The target was a C40 family peptidase from the Burkholderia cepacia complex.

Target sequence: MDEQIGDESSLSSESNTPIAVESTLERLRSEALRLIGVHYRYGGTTPQTGFDCSGLVLYVLHHTTTLYVGRTAASMATEGRRVQRAELRVGDLVFFNTRGKVYSHVGIYLGGGQFIHSPSAGGRVRVEDLDDAYWHARYSGARRLIL

Starting minibinder: QESYAGKSPAEIIRAILGAETGAERAAIARSAIDDVPDEALAHLFESLADAIEMGLTRERLRDTERNQLDELRERGGSDDDLDALRRFFRALMQ

In silico complex, binder last:
Amino acid sequence: MDEQIGDESSLSSESNTPIAVESTLERLRSEALRLIGVHYRYGGTTPQTGFDCSGLVLYVLHHTTTLYVGRTAASMATEGRRVQRAELRVGDLVFFNTRGKVYSHVGIYLGGGQFIHSPSAGGRVRVEDLDDAYWHARYSGARRLIL
Amino acid sequence: QESYAGKSPAEIIRAILGAETGAERAAIARSAIDDVPDEALAHLFESLADAIEMGLTRERLRDTERNQLDELRERGGSDDDLDALRRFFRALMQ
Repeated sequence: MDEQIGDESSLSSESNTPIAVESTLERLRSEALRLIGVHYRYGGTTPQTGFDCSGLVLYVLHHTTTLYVGRTAASMATEGRRVQRAELRVGDLVFFNTRGKVYSHVGIYLGGGQFIHSPSAGGRVRVEDLDDAYWHARYSGARRLIL
Repeated sequence: QESYAGKSPAEIIRAILGAETGAERAAIARSAIDDVPDEALAHLFESLADAIEMGLTRERLRDTERNQLDELRERGGSDDDLDALRRFFRALMQ
């Protein structure tokens, strides 16, 4: 009778398996949804101060993953890998050109064609549809962070 | 070419309100982004342009107004600046 060479369970890492990734993405979604209603604040990075667009992303990633990303939407747009609209999954960063020159606007995809963000014009963290005419016209791509 | 360099926030907001159409108002706000001396003021006018273009509900406009008034006050905005900003949001809420 032959014996197994090793114990498969000892090789697993929670962050690299499909199940661990799925669990992290669900925590990310839940954390983002908890922040609905937090007011916008230019330069803000916490629920207590309020958030700007990238401040919300930073906070959610900090509390649900070990990832590091830059402080601005523009720097986040260079992270991870490019993702096509049809490939979007929960946790992908979605980018919009609302400014045109300094940096892009950023949100977090929630599934079902929806994203969450902290917009200055709207006052509070909220969920929007990618198919909303305003956001559709300004969509500039997506990034998938490597967990 | 119109320039908003050296204009107060109040003066720029009055120019926005003096334009006839939403498109013209948003264009003035966006032009001001390049002419104001600091990033916080540039962000203010970007936010006003977005508010004109987005068709926000009255509730969202009130929230936006509160945030922008608080930030402008924190940065030392004059009473004239704060008054002009309130008039901007009142006009949008009609």

All structures and binding outcomes described here were predicted computationally rather than measured.

The first trial changed the binder's Met54 to Gln and Arg60 to Ala. Met54, in helix 3, had packed against the target's Ala121, Tyr134 and Trp135, while Arg60, in helix 4, lay against its Gly122 and like-charged Arg126. The pair appeared to impair predicted binding severely, so the starting design remained the template, the best design so far. No reliable pose emerged; a polar amide may have suited the aromatic patch poorly.

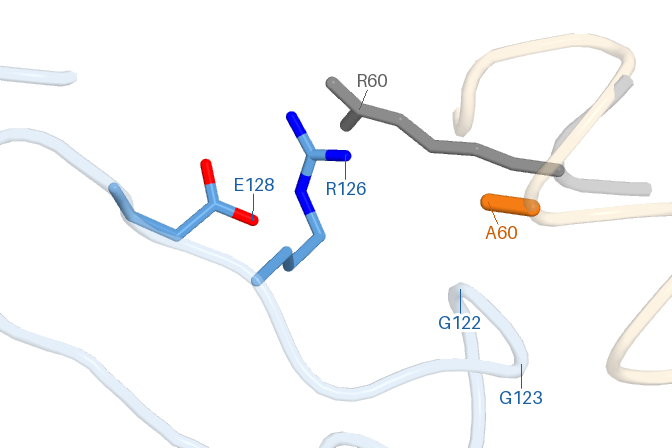
Arg60 to Ala, overlaid on the earlier pose near the target's Gly122 and Arg126, with the old side chain gray, the new one orange and target residues blue. Only one of the repeated predictions is pictured each time, with dashes for its possible hydrogen bonds; the discussion ignores those that don't recur across predictions.

The second trial combined Glu46 to Arg with Arg66 to Tyr. Glu46, in helix 3, had formed a salt bridge with the target's Arg99, and Arg66, in helix 4, sat near its Arg124. With both in the sequence, expected affinity was far lower, and the template stood. The complex could not be placed confidently, plausibly because the charge reversal at position 46 turned attraction into repulsion.

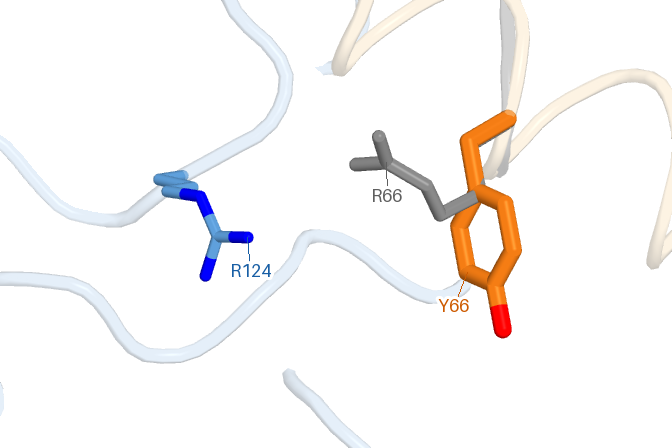
Arg66 to Tyr, overlaid on the earlier pose beside the target's Arg124.

Next came Asp50 to Leu and Asn67 to Phe. Asp50 had hydrogen-bonded to the target's Tyr134, while Asn67 rested on its His39 and bonded to the backbone of its Gly123. Set against the template, the variant was far inferior in predicted binding and was discarded. Its pose was uncertain, but neither hydrophobic replacement could have supplied the original hydrogen bonds.

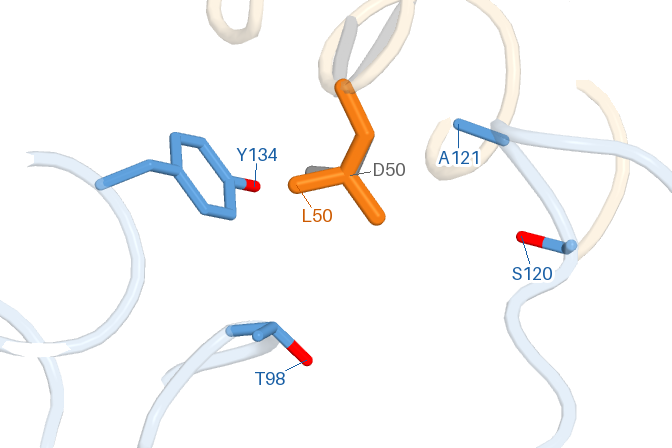
Asp50 to Leu, overlaid on the earlier pose near the target's Ser120 and Tyr134.

The fourth trial changed His43 to Asp and Arg58 to Pro. His43, in helix 3, had packed against the target's Tyr40 and Tyr42 and hydrogen-bonded to the former; Arg58, in helix 4, had no lasting target contact. The variant looked like a better binder in the prediction and became the template. Asp43 kept the tyrosine contacts and added a salt bridge to the target's Arg99, and the binder's Ser47 now packed against the target's Ser120. Charge complementarity probably helped, although Pro58, still without steady contact, could have contributed indirectly.

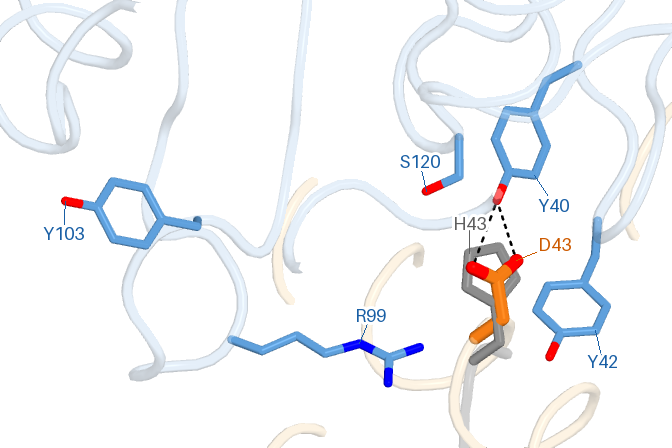
His43 to Asp among the target's Tyr40, Tyr42 and Arg99.

Glu39 to Lys was then paired with Thr64 to Gly. In the template, Glu39 formed a salt bridge with the target's Arg99, and Thr64 hydrogen-bonded to the backbone of its Gly122. In the modelled complex, the pair was strongly affinity-reducing and was dropped. No dependable pose was found. Lysine may have repelled the arginine, while glycine removed a hydroxyl and could have loosened helix 4.

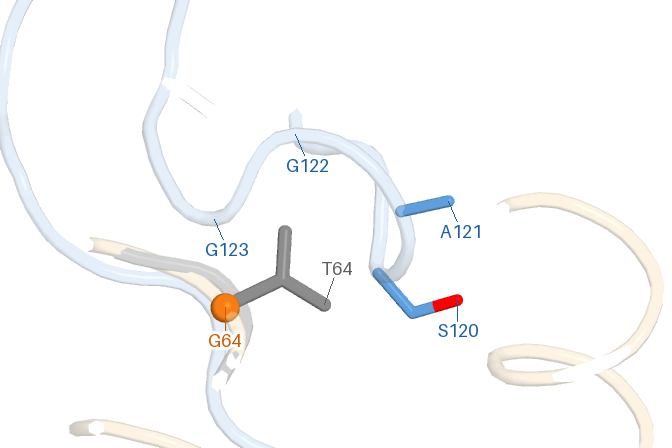
Thr64 to Gly, overlaid on the earlier pose near the target's Gly122 and Gly123.

The sixth trial introduced Asp50 to Trp and Met54 to Trp, one helical turn apart. Asp50 had bonded to the target's Tyr134, and Met54 lay against its Tyr134 and Trp135. The substitutions appeared to weaken predicted binding greatly and were not kept. The binding mode was unresolved, perhaps because two indole rings crowded the target's helix.

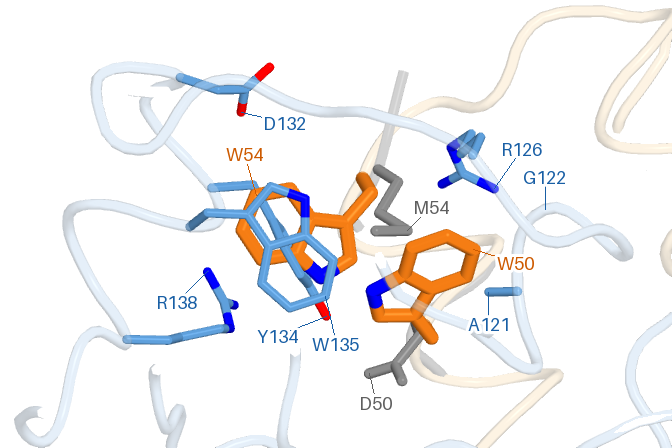
Asp50 to Trp and Met54 to Trp, overlaid on the earlier pose near the target's Tyr134 and Trp135.

Glu53 to Met and Asp63 to Gln followed. Glu53, in helix 3, had formed a salt bridge with the target's Arg138, as Asp63, in helix 4, had with its Arg124. Once both were present, computed affinity fell steeply, leaving the template unchanged. There was no trustworthy pose, and losing charge pairs on both helices was a likely cause.

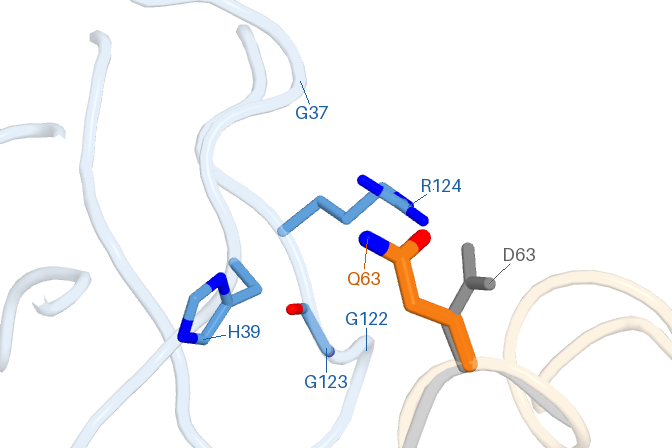
Asp63 to Gln, overlaid on the earlier pose near the target's His39 and Arg124.

The eighth trial made Glu46 to Leu and Glu53 to Asn. Glu46 had hydrogen-bonded to the target's Thr98 and paired with its Arg99, while Glu53 paired with its Arg138. Compared with the template, predicted binding was much poorer, and the variant was set aside. It could not be positioned reliably, again suggesting that the target's arginines favored acidic partners.

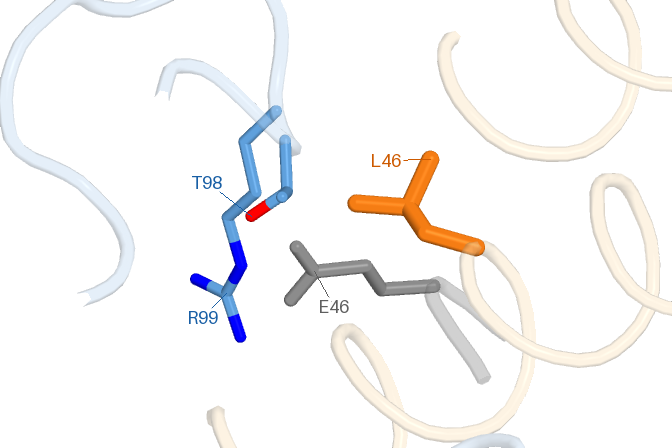
Glu46 to Leu, overlaid on the earlier pose beside the target's Thr98 and Arg99.

In the ninth trial, Ala51 to Val accompanied Glu74 to Trp. Ala51 had only grazed the target's Ala121, and Glu74, in helix 4, formed a salt bridge with its Arg41. The modelled variant looked like a far worse binder and was not retained. Val51 packed against the target's Ala121, but Trp74 scarcely reached its Arg41, which now paired with the binder's Gln-length acid Glu71. The binder's Leu56 also lost contact with the target's Gly122. These losses apparently outweighed the gains.

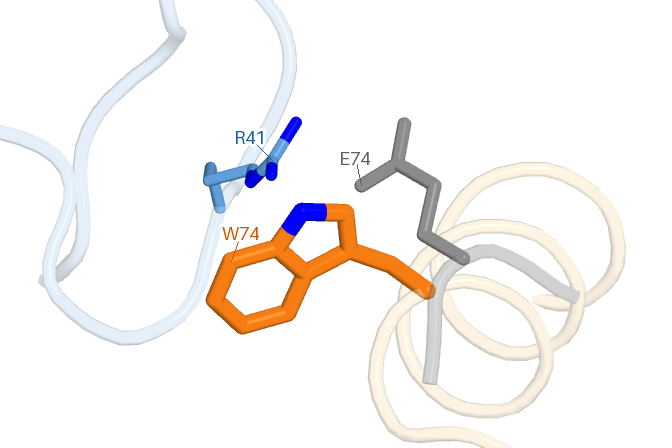
Glu74 to Trp beside the target's Arg41.

The tenth trial joined Asp43 to Phe with Asn67 to Leu. Asp43 had engaged the target's Tyr40, Tyr42 and Arg99, and Asn67 its His39 and Gly123 backbone. For the computed complex, this was a heavily affinity-reducing change, and the template stayed. No convincing pose resulted, possibly because both sites needed hydrogen-bonding groups as well as packing.

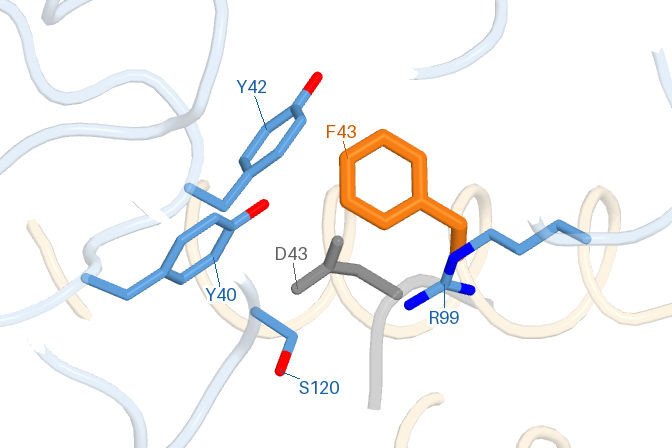
Asp43 to Phe near the target's Tyr40, Tyr42 and Arg99.

Glu53 to Trp and Glu74 to Tyr were tried next, replacing the salt-bridge partners of the target's Arg138 and Arg41, respectively. They appeared to damage predicted binding badly and were abandoned. The pose was indeterminate. Aromatic rings can stack against arginine, but here they seemed a poor exchange for carboxylates.

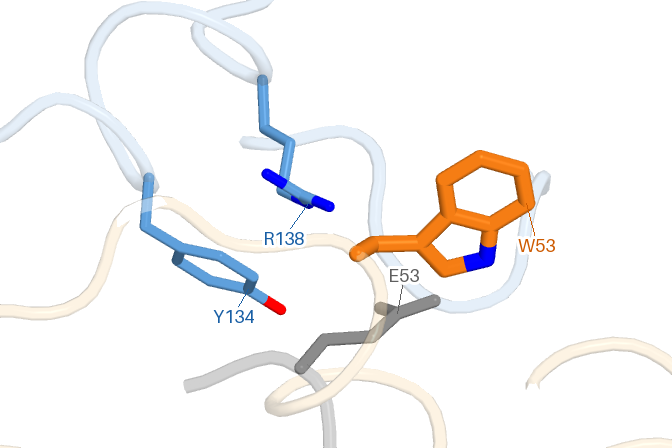
Glu53 to Trp near the target's Tyr134 and Arg138.

The twelfth trial changed Glu53 to Asp and Glu71 to Gln. Glu53 had paired with the target's Arg138, while Glu71, in helix 4, packed against its Arg41 and Tyr42 and bonded to the latter's backbone. With these in the sequence, expected affinity was higher, and the variant became the template. Asp53 kept the salt bridge and added packing against the target's Tyr134; Gln71 kept the backbone bond and the Arg41 contact. The binder's Met54 regained the target's Ala121, although its Arg30 lost a bond to the target's Thr98 backbone and its Asp43 lost the bridge to the target's Arg99. The shorter acid may have seated helix 3 more snugly, but neither substitution was tested alone.

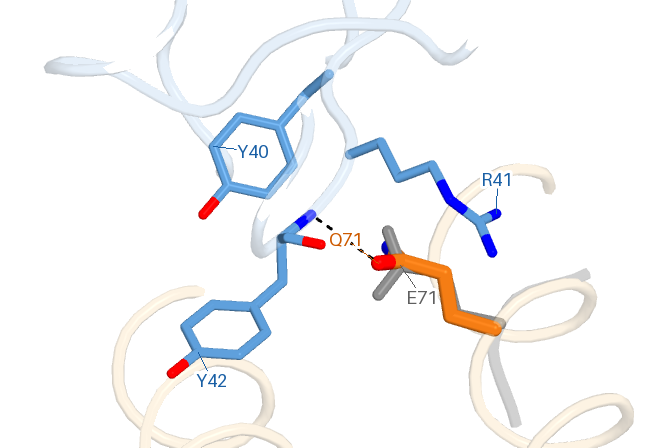
Glu71 to Gln beside the target's Tyr40, Arg41 and Tyr42.

Asp63 to Glu and Thr64 to Ser came next, at neighboring positions in helix 4. Asp63 had paired with the target's Arg124, and Thr64 bonded to its Gly122 backbone. Against the template, the variant's predicted binding was far inferior, and it was rejected. Glu63 preserved the salt bridge, and the binder's Asp43 recovered its own with the target's Arg99. However, Ser64 merely brushed the target's loop from Ser120 to Gly123, and the binder's Met54 and Leu56 lost the target's Ala121 and Gly122, respectively. Close fit to this loop seemed to matter more than an extra charge pair.

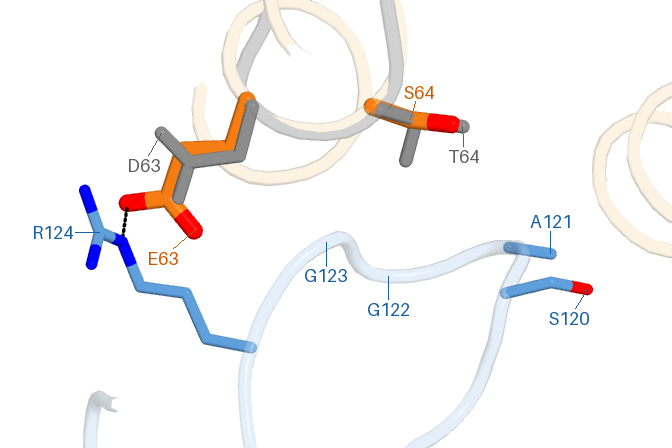
Asp63 to Glu and Thr64 to Ser along the target's Ser120 to Arg124.

The fourteenth trial combined Asp43 to Asn with Glu74 to Leu. Asp43 had contacted the target's Tyr40 and Tyr42, bonding to Tyr40, and Glu74 paired with its Arg41. The prediction made this look like a much worse binder, so the template was kept. No pose was well supported. Since asparagine can still hydrogen-bond, the lost salt bridge at position 74 was the more obvious suspect, though not an isolated one.

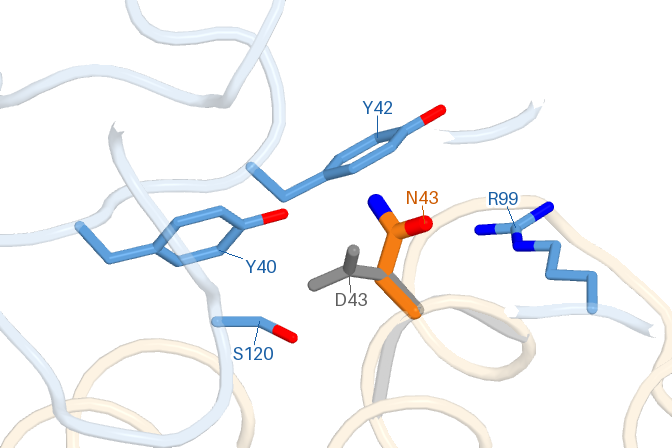
Asp43 to Asn, overlaid on the earlier pose near the target's Tyr40, Tyr42 and Arg99.

Ser47 to Thr was then tested with Arg60 to Gln. Ser47, in helix 3, had rested on the target's Ser120 and bonded to its backbone, while Arg60 lay against the target's Gly122 and Arg126. In the modelled complex, the pair was affinity-enhancing and entered the template. Thr47 hydrogen-bonded to the target's Ser120 and extended its packing to Ala121. Gln60 still touched the target's Gly122 without placing a positive charge beside its Arg126. Added packing, relief of repulsion or both could have explained the gain.

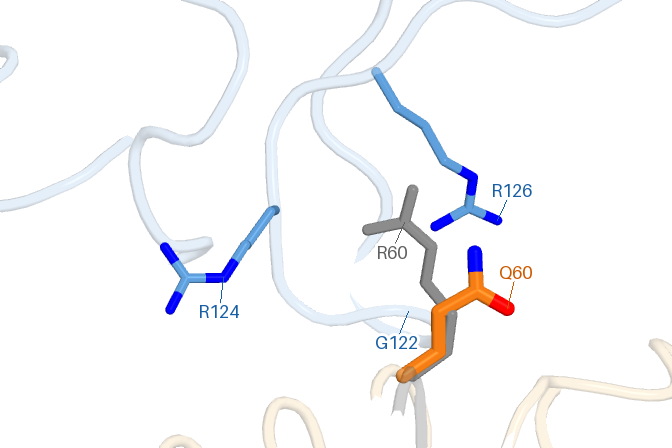
Arg60 to Gln near the target's Gly122 and Arg126.

The sixteenth trial made Ala51 to Phe and Met54 to Ala. Ala51 had lightly touched the target's Ala121, whereas Met54 packed against its Ala121, Tyr134 and Trp135. The exchange appeared to impair predicted binding greatly and was not adopted. The pose was unreliable; phenylalanine may have crowded the loop while alanine left the aromatic patch uncovered.

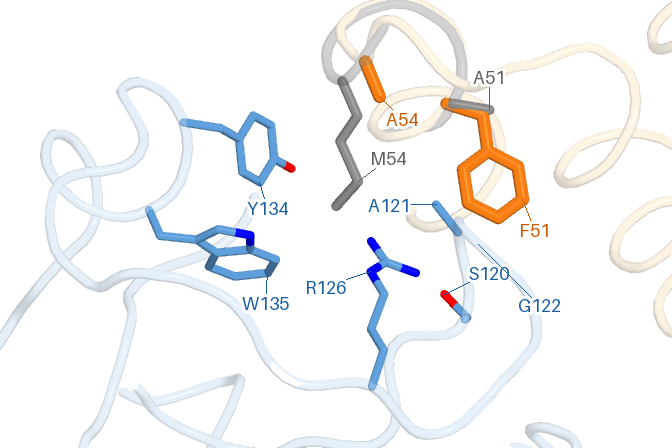
Ala51 to Phe and Met54 to Ala, overlaid on the earlier pose near the target's Ala121, Tyr134 and Trp135.

Ala49 to Leu and Asp63 to Pro followed. Ala49, in helix 3, had no persistent target contact, while Asp63 paired with the target's Arg124. Once they were introduced, expected affinity was far lower, and the template held. No credible pose was obtained. Proline removed the charge and probably distorted helix 4.

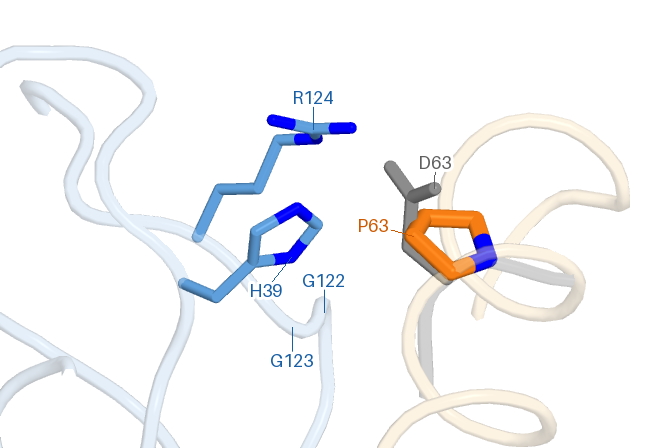
Asp63 to Pro, overlaid on the earlier pose near the target's Gly123 and Arg124.

The eighteenth trial paired Ala51 to Tyr with Gln60 to Thr. Ala51 had just reached the target's Ala121, and Gln60 packed against its Gly122. Set beside the template, the variant was far inferior in computed binding and was discarded. Its placement was uncertain. Tyrosine may have been too large for position 51, or threonine too short to maintain the contact at position 60.

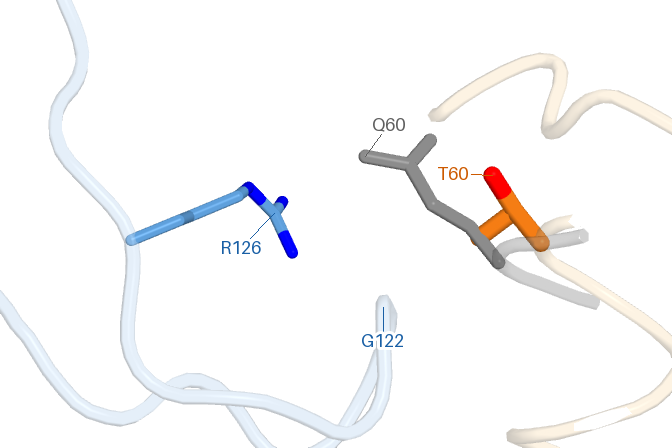
Gln60 to Thr, overlaid on the earlier pose near the target's Gly122 and Arg126.

The best design was therefore that of the fifteenth trial, carrying His43 to Asp, Ser47 to Thr, Glu53 to Asp, Arg58 to Pro, Arg60 to Gln and Glu71 to Gln. It was predicted to bind far better than the start, with a confidently modelled interface.

Final sequence: QESYAGKSPAEIIRAILGAETGAERAAIARSAIDDVPDEALADLFETLADAIDMGLTPEQLRDTERNQLDQLRERGGSDDDLDALRRFFRALMQ

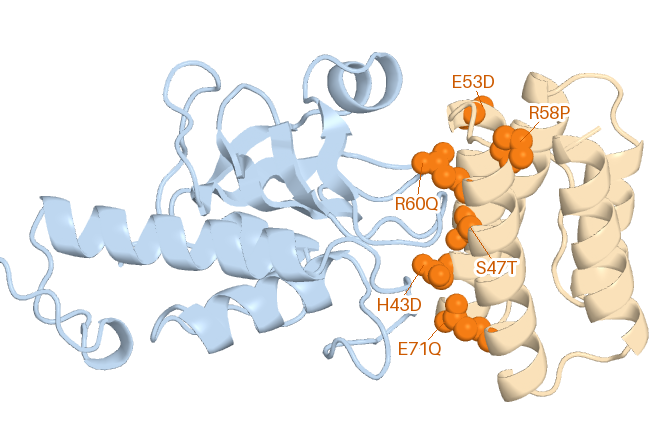
The final complex, with the target pale blue, the binder pale orange and side chains differing from the start as orange spheres.

The predictions favored a binder whose helices 3 and 4 fitted closely around the target's loop from Ser120 to Gly123. On the binder, this meant threonines at 47 and 64 and asparagine at 67 for hydrogen bonding, alanine at 51, leucine at 56 for packing, and neutral glutamine at 60. Flexible, hydrophobic Met54 covered the target's Ala121, Tyr134 and Trp135, with the binder's Asp50 and Asp53 alongside the target's Tyr134. The binder's Ala40, Asp43 and Gln71 met the target's Tyr40 to Tyr42 loop through packing and hydrogen bonds.

Acids were favored at binder positions 46, 53, 63 and 74, near the target's Arg99, Arg138, Arg124 and Arg41, respectively, although only the last two formed salt bridges in the final model. The predictions disfavored neutralizing or reversing these charges, exchanging hydrogen-bonding residues for bulky hydrophobic ones, enlarging Ala51, and replacing Met54 or Thr64. Because every trial changed two residues, these preferences remained inferences from pairs of substitutions.